Mutations in a minibinder directed at the conjugative transposon protein TraK

The target was TraK, a conjugative transposon protein from Bacteroidaceae, and the sequence used may represent a single domain. The binding site combined an exposed helical stretch with neighbouring strands and loops.

Target sequence: MVTGFALWKSYSFAEAQRQKIYVLDNGKSLMLALSQDVRQNRPVEAREHVRRFHELFFTLSPDKSAIEGNIKRSLLLADKSAFNYYKDLSEKGYYNRIISGNINQMIEIDSLRCDFDKYPYSVRTFARQIILRESSVTERSLVTRCRLLDAVRSDNNPQGFIIEGFEITENKDLQTLKR

Starting binder, 67 residues: MSEEERFERLKAGVRFYFNRHKDLLKRKGYSPEQAFEILLPAGAEGFAVSEEEMRRVLDEIFDDVWN

In silico complex, binder last:
């Protein structure tokens, strides 16, 4: 009787220890997998979000409705900093000159540098603007920076970010070619 | 942006990723307490925030998402 009880207690203890070791080991593997899911996916999602913002915000045709549509969609991806920049350009007559001058503005994104080592995340965008006029084509550099924070995902914000602190750090003529 | 808005934004992101993985944690048989202690370092590393800040986030959202 005593011997049988001692054997049962030894088995039960060994089984409990095996289960505890399994949970601890499994938890470390799961912790790493969950961390890597965020670390691998968020930078891809961020680049798509920021690329889409720039494509909408900086692609302008000489049509008021098209400009307003692109700006409206872009501003859903960003905070007031993007709206303030849009407002400043609007007050200076920028969009009116695009329309009256029959100008097409396009953007080519060359690279996006993301820093995901600290929250909020940061992104620098290196792009070129192509300004198409009746008699000329001007290529301009465009370098921007912003921060990214999380936002609730929706049809209008599929990547779940919001651009904050949007700033143009360089925007200058590179060359003009006659047409 | 205020610290309160930053915190609300972080909660939205963490909520999405936690909700994506909660069924796996439950299938593995983890208690809520064990799942919390797995998500804490994973979230802090994944989102690049301190464990202190991630704990504040999980303290607010964990029970709602888990249940």
């Amino acid at each position: 009787m005593v011997t049988g009880f001692a054997l049962w207690k030894s088995y039960s203890f060994a089984e409990a220890q095996r289960q505890k070791i399994y949970v601890l080991d499994n938890g470390k593997s799961l912790m790493l997998a969950l961390s890597q899911d965020v670390r691998q996916n968020r930078p891809v999602e961020a680049r798509e979000h920021v690329r889409r913002f720039h494509e909408l915000f900086f692609t302008l045709s000489p049509d008021k409705s098209a400009i307003e549509g692109n700006i409206k969609r872009s501003l859903l991806l960003a905070d007031k900093s993007a709206f303030n920049y849009y407002k400043d350009l609007s007050e200076k007559g920028y969009y009116n000159r695009i329309i009256s001058g029959n100008i097409n503005q396009m953007i080519e994104i060359d690279s996006l540098r993301c820093d995901f080592d600290k929250y909020p995340y940061s992104v620098r965008t290196f792009a070129r603007q192509i300004i198409l006029r009746e008699s000329s084509v001007t290529e301009r550099s465009l370098v921007t920076r912003c921060r990214l924070l999380d936002a609730v995902r929706s049809d209008n914000n599929p990547q779940g970010f919001i651009i904050e602190g949007f700033e143009i750090t360089e925007n200058k003529d590179l060359q003009t070619l006659k047409r | 942006m205020s610290e309160e808005e930053r915190f609300e934004r972080l909660k939205a992101g963490v909520r999405f990723y936690f909700n994506r993985h909660k069924d796996l944690l439950k299938r593995k048989g983890y208690s809520p307490e064990q799942a919390f202690e797995i998500l804490l370092p994973a979230g802090a590393e994944g989102f690049a925030v301190s464990e202190e800040e991630m704990r504040r986030v999980l303290d607010e959202i964990f029970d709602d998402v888990w249940n």

The binder presented two helices to this site. Its first helix ran from target Tyr119 and Leu149, past Arg153, to Val38, Asp37 and Leu30. Its second helix lay along the target from Gly27 to Arg39 and led into a loop resting on target Asp117 to Tyr119. All structures, and all judgements of whether binding rose, fell or held steady, were computed rather than measured. Each variant was made from, and compared with, the best design so far, termed the baseline. Mutated positions always belong to the binder.

1. Arginine 9 was changed to histidine and phenylalanine 16 to tryptophan. Arg9 had rested on target Leu149, Asp150 and Ile162, and Phe16 on target Arg153. Predicted binding was stronger, and both mutations entered the baseline. His9 kept the same neighbours and added a hydrogen bond to the backbone of target Asp150, while Trp16 stayed on Arg153. Binder Tyr17 exchanged its contacts with target Arg42 and Glu45 for a hydrogen bond to the Leu34 backbone. The bond from His9 or the broader ring against the arginine may have helped, but their effects were not separated.

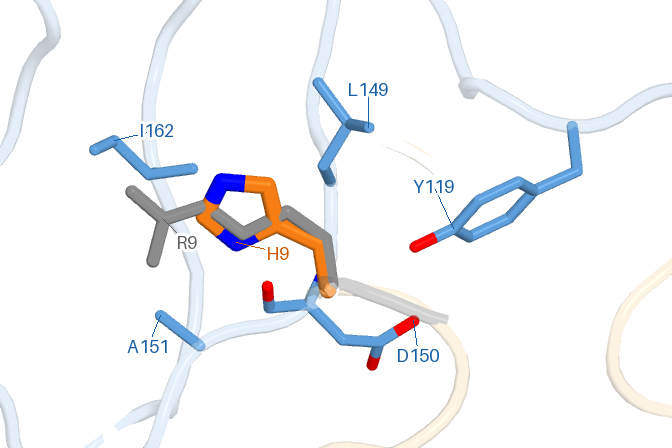
Arginine 9 to histidine, with the old side chain in gray, the new one in orange and target residues, including Leu149, Asp150 and Ile162, in blue. These views use one predicted model apiece and draw its polar contacts as dashes; some don't hold up in repeat predictions, and the text doesn't count them.

2. This variant combined tyrosine 17 to lysine with phenylalanine 47 to isoleucine. Tyr17 had touched target Leu34 and Val38, while Phe47 had touched Val38 and Asp150 and bonded through its backbone to Tyr121. The variant was predicted to bind worse and was set aside. Lys17 formed a salt bridge with target Asp150 but lay near the positive Arg42, and Ile47 left Val38 for Tyr119. Charge repulsion and the loss of aromatic packing may have outweighed the new bridge.

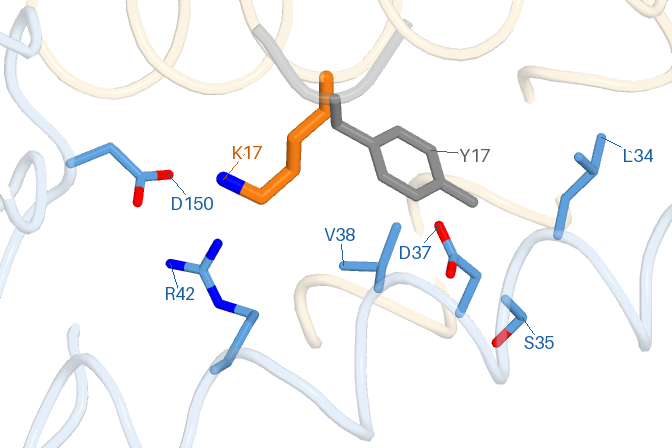
Tyrosine 17 to lysine, shown with target Val38, Arg42 and Asp150.

3. Methionine 1, which lay against target Leu149 and Glu164, was mutated to phenylalanine, and phenylalanine 47, against target Val38 and Asp150, to leucine. Predicted binding was essentially unchanged, so the baseline stood. Phe1 additionally reached target Asp79 and Ile162, while Leu47 kept Val38 and the backbone bond to Tyr121 but lost Asp150. Leucine appeared to be an adequate hydrophobic substitute, although opposing effects of the two mutations could have cancelled.

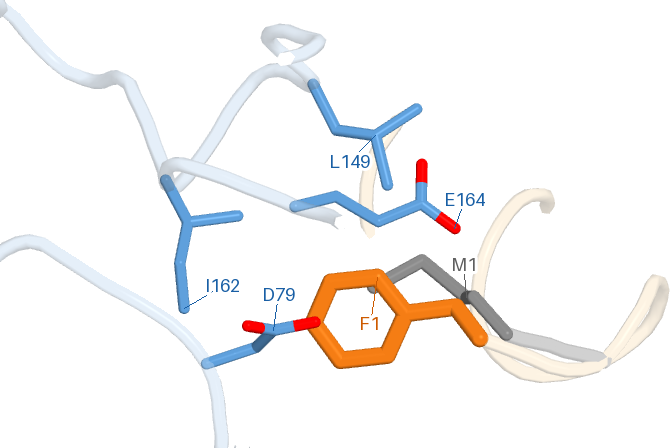
Methionine 1 to phenylalanine, among target Asp79, Leu149, Ile162 and Glu164.

4. Methionine 1 was changed to proline and glycine 43 to histidine. Met1 had touched target Leu149 and Glu164, whereas Gly43, in the second helix, had no consistent partner. Predicted binding was much stronger, and both mutations were carried forward. Pro1 retained only target Glu164, and His43 merely grazed Val38. Elsewhere, binder Ala12 gained target Val152, and binder Tyr17 recovered its packing on Arg42 and its hydrogen bond to Glu45. The new residues' own contacts did not explain so large a gain. Replacing a flexible glycine may have steadied the helix.

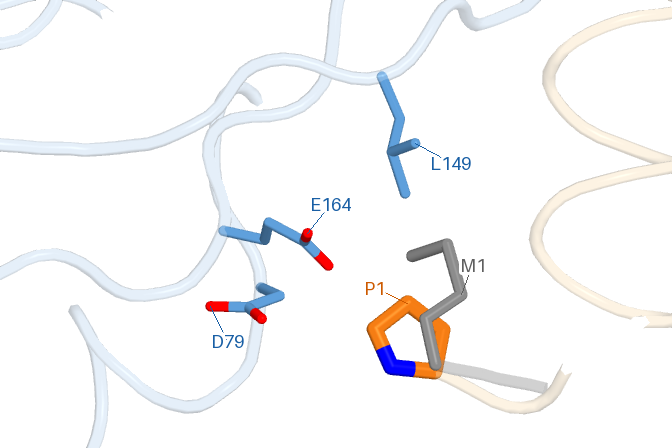
Methionine 1 to proline, near target Asp79, Leu149 and Glu164.

5. The mutations were histidine 9 to lysine and tryptophan 16 to glutamate. His9 had contacted target Leu149 and bonded to the Asp150 backbone, and Trp16 had covered target Arg153. This variant was predicted to bind much worse and was dropped. Lys9 preserved the packing without the hydrogen bond, and Glu16 made only marginal contact with Arg153. An opposite charge seemed a poor replacement for a ring against this arginine, though the lost bond could also have mattered.

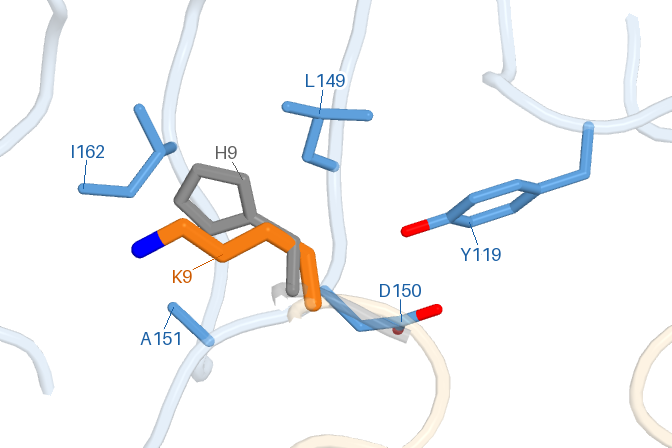
Histidine 9 to lysine, beside target Leu149, Asp150 and Ala151.

6. Histidine 43, in light contact with target Val38, was changed to tyrosine, and alanine 48, on target Asp117 and Lys118, to glycine. Predicted binding weakened, and neither mutation was kept. Tyr43 settled against Val38, but Gly48 only skimmed the target loop, and binder Ala42 lost target Leu34. Removing the alanine methyl group may have loosened the binder's loop, or the larger ring may have shifted its helix.

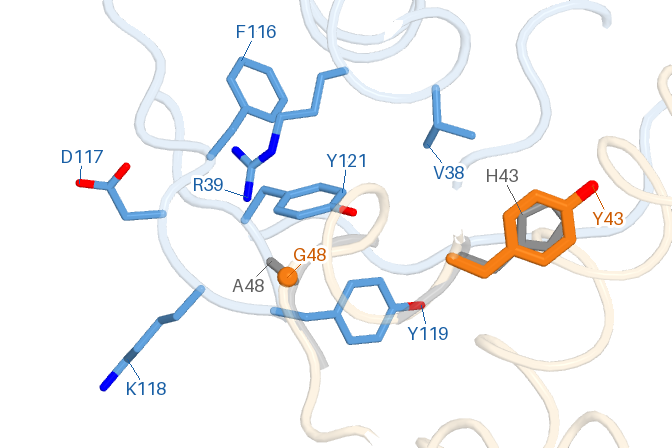
Alanine 48 to glycine and histidine 43 to tyrosine, with target Val38, Asp117 and Lys118.

7. Arginine 20 was mutated to proline and leucine 39 to phenylalanine. Arg20 had formed a salt bridge with target Asp37, and Leu39 had brushed target Leu34. Predicted binding was far weaker, leaving the baseline in place. Neither new residue held a stable contact, and the salt bridge from binder Glu45 to target Arg39 also disappeared. Besides removing a charge pair, proline probably disturbed the first helix, since it cannot donate a backbone hydrogen bond.

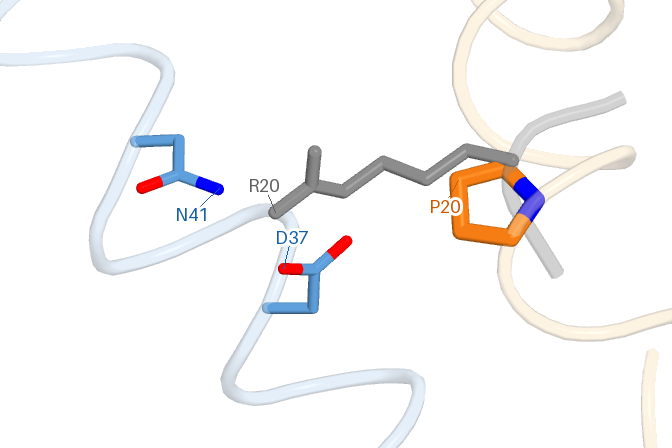
Arginine 20 to proline, opposite target Asp37 and Asn41.

8. Tyrosine 17 to threonine was paired with lysine 28 to isoleucine. Tyr17 had lain against target Val38 and Arg42 and bonded to Glu45, while Lys28 had just reached target Leu30. The pair was predicted to bind much worse and was discarded. Ile28 contacted target Leu30 and made a backbone hydrogen bond to target Arg18, but Thr17 kept only a faint touch on Val38. Threonine was probably too short to fill the tyrosine's place.

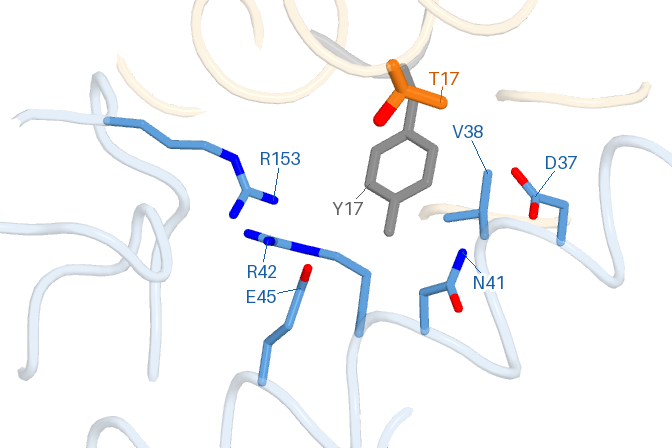
Tyrosine 17 to threonine, with target Val38, Arg42 and Glu45.

9. Arginine 20, the salt-bridge partner of target Asp37, was changed to glutamine, and isoleucine 38, on target Leu30 and Met31, to leucine. Predicted binding was weaker, and the baseline was retained. Leu38 kept those neighbours and added target Gly27, but Gln20 found no lasting partner, and binder Glu45 lost its salt bridge and backbone bond to target Arg39. Because glutamine suits helices, the result suggested that the arginine's charge and reach were useful in themselves.

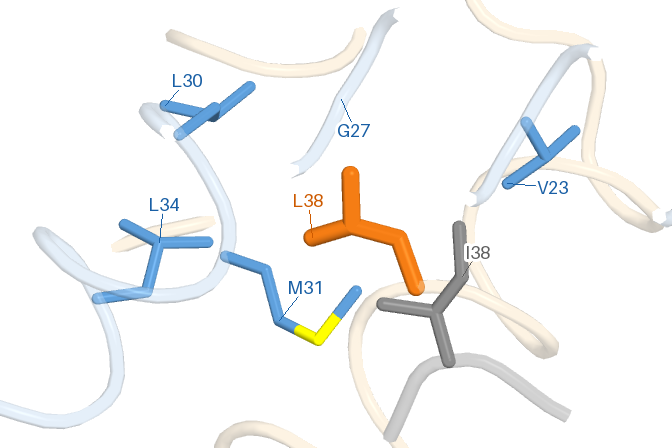
Isoleucine 38 to leucine, alongside target Gly27, Leu30 and Met31.

10. Alanine 42 was mutated to histidine and phenylalanine 47 to leucine. Ala42 had sat against target Met31, Leu34 and Ser35, and Phe47 against Val38 with its backbone bonded to Tyr121. Predicted binding fell sharply, and the variant was not adopted. It could not be placed reliably on the target, so its contacts were unknown. Since Leu47 had been tolerated in variant 3, crowding by histidine at the close-fitting position 42 was the likelier cause.

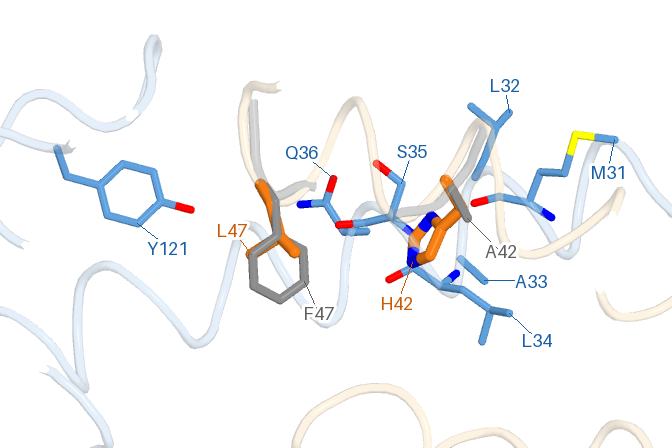
Alanine 42 to histidine and phenylalanine 47 to leucine, overlaid on the baseline pose with target Met31, Leu34, Ser35 and Tyr121.

11. This variant carried tyrosine 17 to valine and glycine 46 to alanine. Tyr17 had engaged target Val38, Arg42 and Glu45, while Gly46 had lightly touched target Ser35, Val38 and Arg39. It was predicted to bind far worse and was set aside. No dependable binding arrangement emerged. Valine lacks the tyrosine's length and hydroxyl group, and even a methyl group at position 46 might have crowded the target helix.

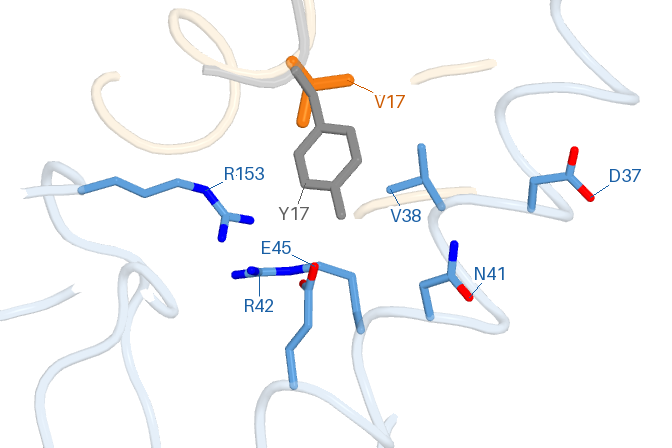
Tyrosine 17 to valine, near target Val38, Arg42 and Glu45.

12. Tryptophan 16, on target Arg153, was changed to glutamate, and phenylalanine 47, in contact with target Val38 and Tyr121, to threonine. Predicted binding was much weaker, and both mutations were dropped. The modelled complex was too uncertain for contacts to be assigned. Exchanging two aromatic side chains for smaller polar ones presumably removed useful packing surface.

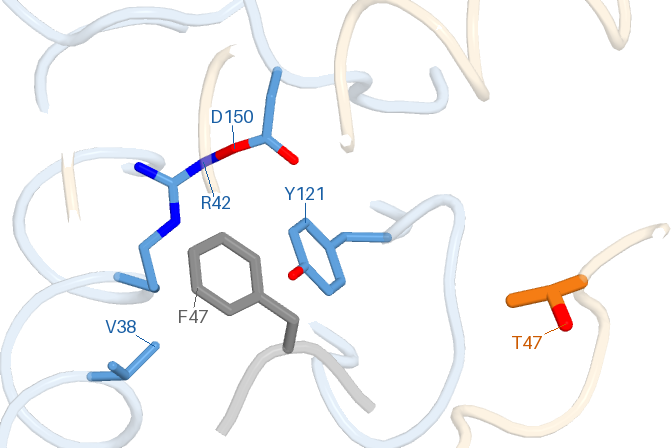
Phenylalanine 47 to threonine, superimposed on the baseline pose with target Val38, Arg42, Tyr121 and Asp150.

13. Histidine 9 and tyrosine 17 were each mutated to phenylalanine. His9 had hydrogen-bonded to the backbone of target Asp150, and Tyr17 to target Glu45. The variant was predicted to bind much worse, and the baseline stood. Its position on the target remained unresolved. Phenylalanine preserves a ring but can form neither side-chain hydrogen bond, which suggested that the polar group mattered at one or both positions.

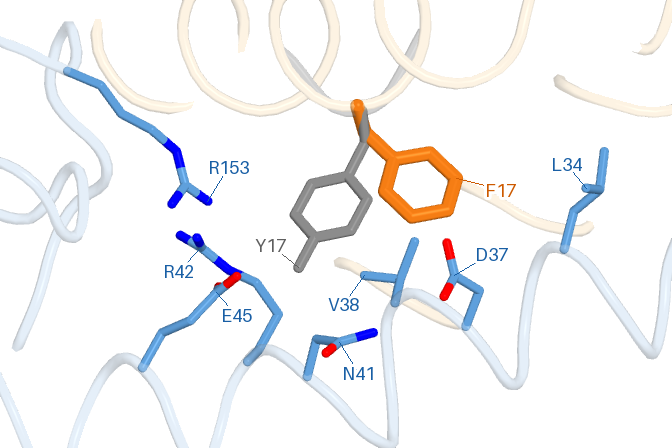
Tyrosine 17 to phenylalanine, overlaid on the baseline pose with target Val38, Arg42 and Glu45.

14. Alanine 42 and glycine 46 were both changed to valine. Ala42 had fitted against target Met31, Leu34 and Ser35, and Gly46 had skirted Ser35, Val38 and Arg39. Much weaker binding was predicted, and neither change was kept. Val42 retained the alanine's partners and Val46 made fuller contact with the glycine's, but binder Phe47 lost target Val38, and binder Glu45 lost its backbone bond to Arg39. The branched side chains, which also favor helices less than alanine does, may have wedged binder and target apart.

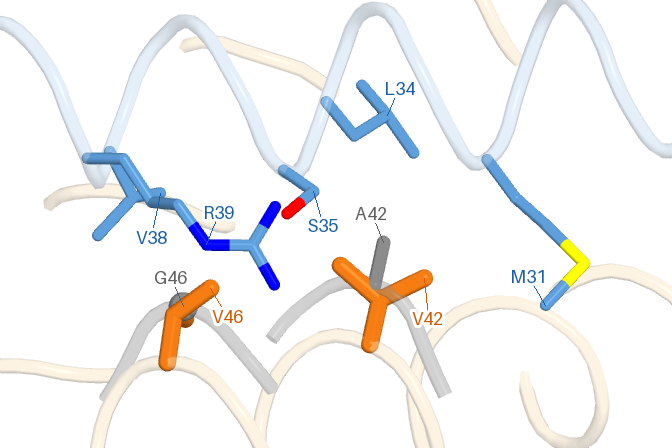
Alanine 42 to valine and glycine 46 to valine, facing target Met31, Leu34, Ser35, Val38 and Arg39.

15. Tryptophan 16, which lay on target Arg153, and histidine 43, at the edge of target Val38, were each mutated to tyrosine. This variant was predicted to bind worse and was not retained. Tyr16 still met Arg153 and Tyr43 rested on Val38, while binder Ala42 lost target Leu34. The resemblance to variant 6 hinted that tyrosine fitted position 43 less well, although the smaller ring at position 16 could have contributed.

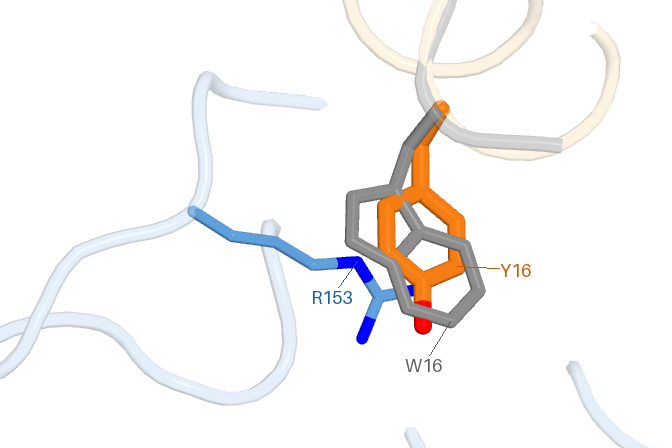
Tryptophan 16 to tyrosine, beside target Arg153.

16. Proline 1 was returned to methionine, and arginine 27 was changed to glutamate. Pro1 had touched target Glu164, and Arg27 had no persistent contact. Predicted binding stayed about the same, as did the choice of baseline. Met1 leaned on target Leu149, and Glu27 likewise lacked a partner. Unless Glu27 masked a loss, proline was dispensable, pointing to His43 as the likelier source of the gain in variant 4.

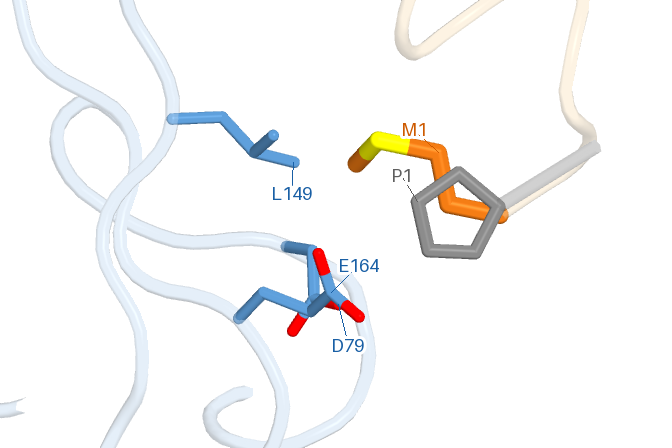
Proline 1 to methionine, with target Asp79, Leu149 and Glu164.

17. Histidine 9 to alanine was combined with tyrosine 17 to histidine. His9 had contacted target Leu149 and Asp150, and Tyr17 had contacted target Val38, Arg42 and Glu45. Predicted binding was far weaker, and the variant was discarded. Both replacements kept their packing partners, but the hydrogen bonds to the Asp150 backbone and to Glu45 were gone, and binder Ala12 lost target Val152. As in variant 13, packing without these bonds appeared insufficient.

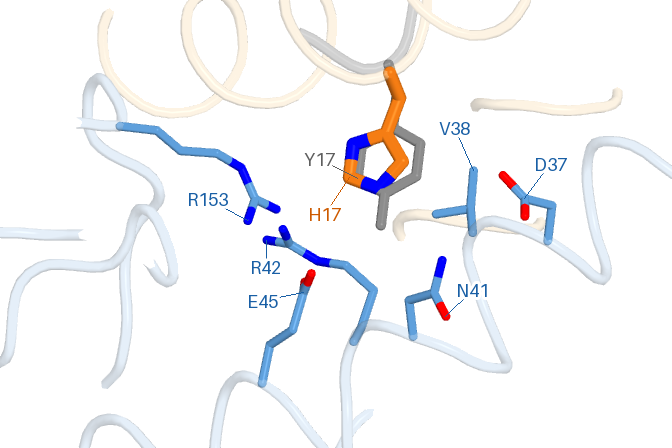
Tyrosine 17 to histidine, shown with target Val38, Arg42 and Glu45.

The best design overall was variant 4, which was predicted to bind far better than the starting binder, with a confidently modelled interface. It carried methionine 1 to proline, arginine 9 to histidine, phenylalanine 16 to tryptophan and glycine 43 to histidine.

Final binder sequence: PSEEERFEHLKAGVRWYFNRHKDLLKRKGYSPEQAFEILLPAHAEGFAVSEEEMRRVLDEIFDDVWN

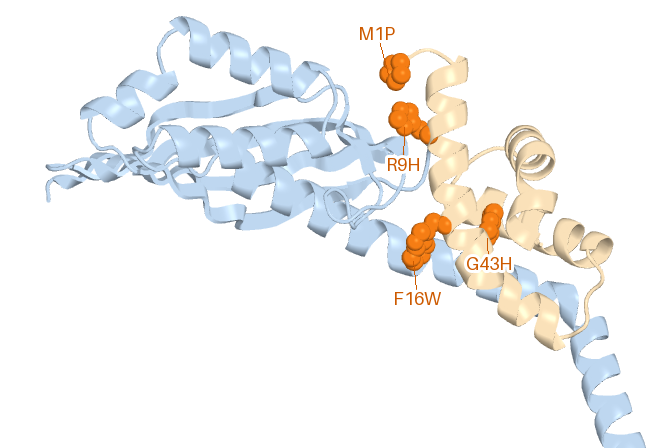
The whole final complex, with the target in pale blue, the binder in pale orange and the side chains that differ from the start as orange spheres.

Because mutations came in pairs, the preferences of individual positions remained inferences. On the binder's first helix, the predictions favored rings bearing polar groups: His9 bonded to the backbone of target Asp150, Trp16 against target Arg153, and Tyr17 reaching across target Val38 and Arg42 to Glu45. They also favored a long, positive side chain at position 20, opposite target Asp37. Binder Leu24, Leu25, Tyr30, Ile38 and Pro41 covered the hydrophobic target residues Leu30 and Met31, and binder Glu45 paired with target Arg39, although these positions were largely untested.

On the second helix and the following loop, the predictions favored the small Ala42 and Gly46 against the target helix, histidine over glycine or tyrosine at position 43, phenylalanine or possibly leucine at 47, and alanine at 48. Position 1 appeared permissive. They disfavored added bulk at positions 42 and 46, proline within the first helix, loss of the ring at 16, and any replacement that gave up the hydrogen bonds at 9 and 17, even when packing was preserved.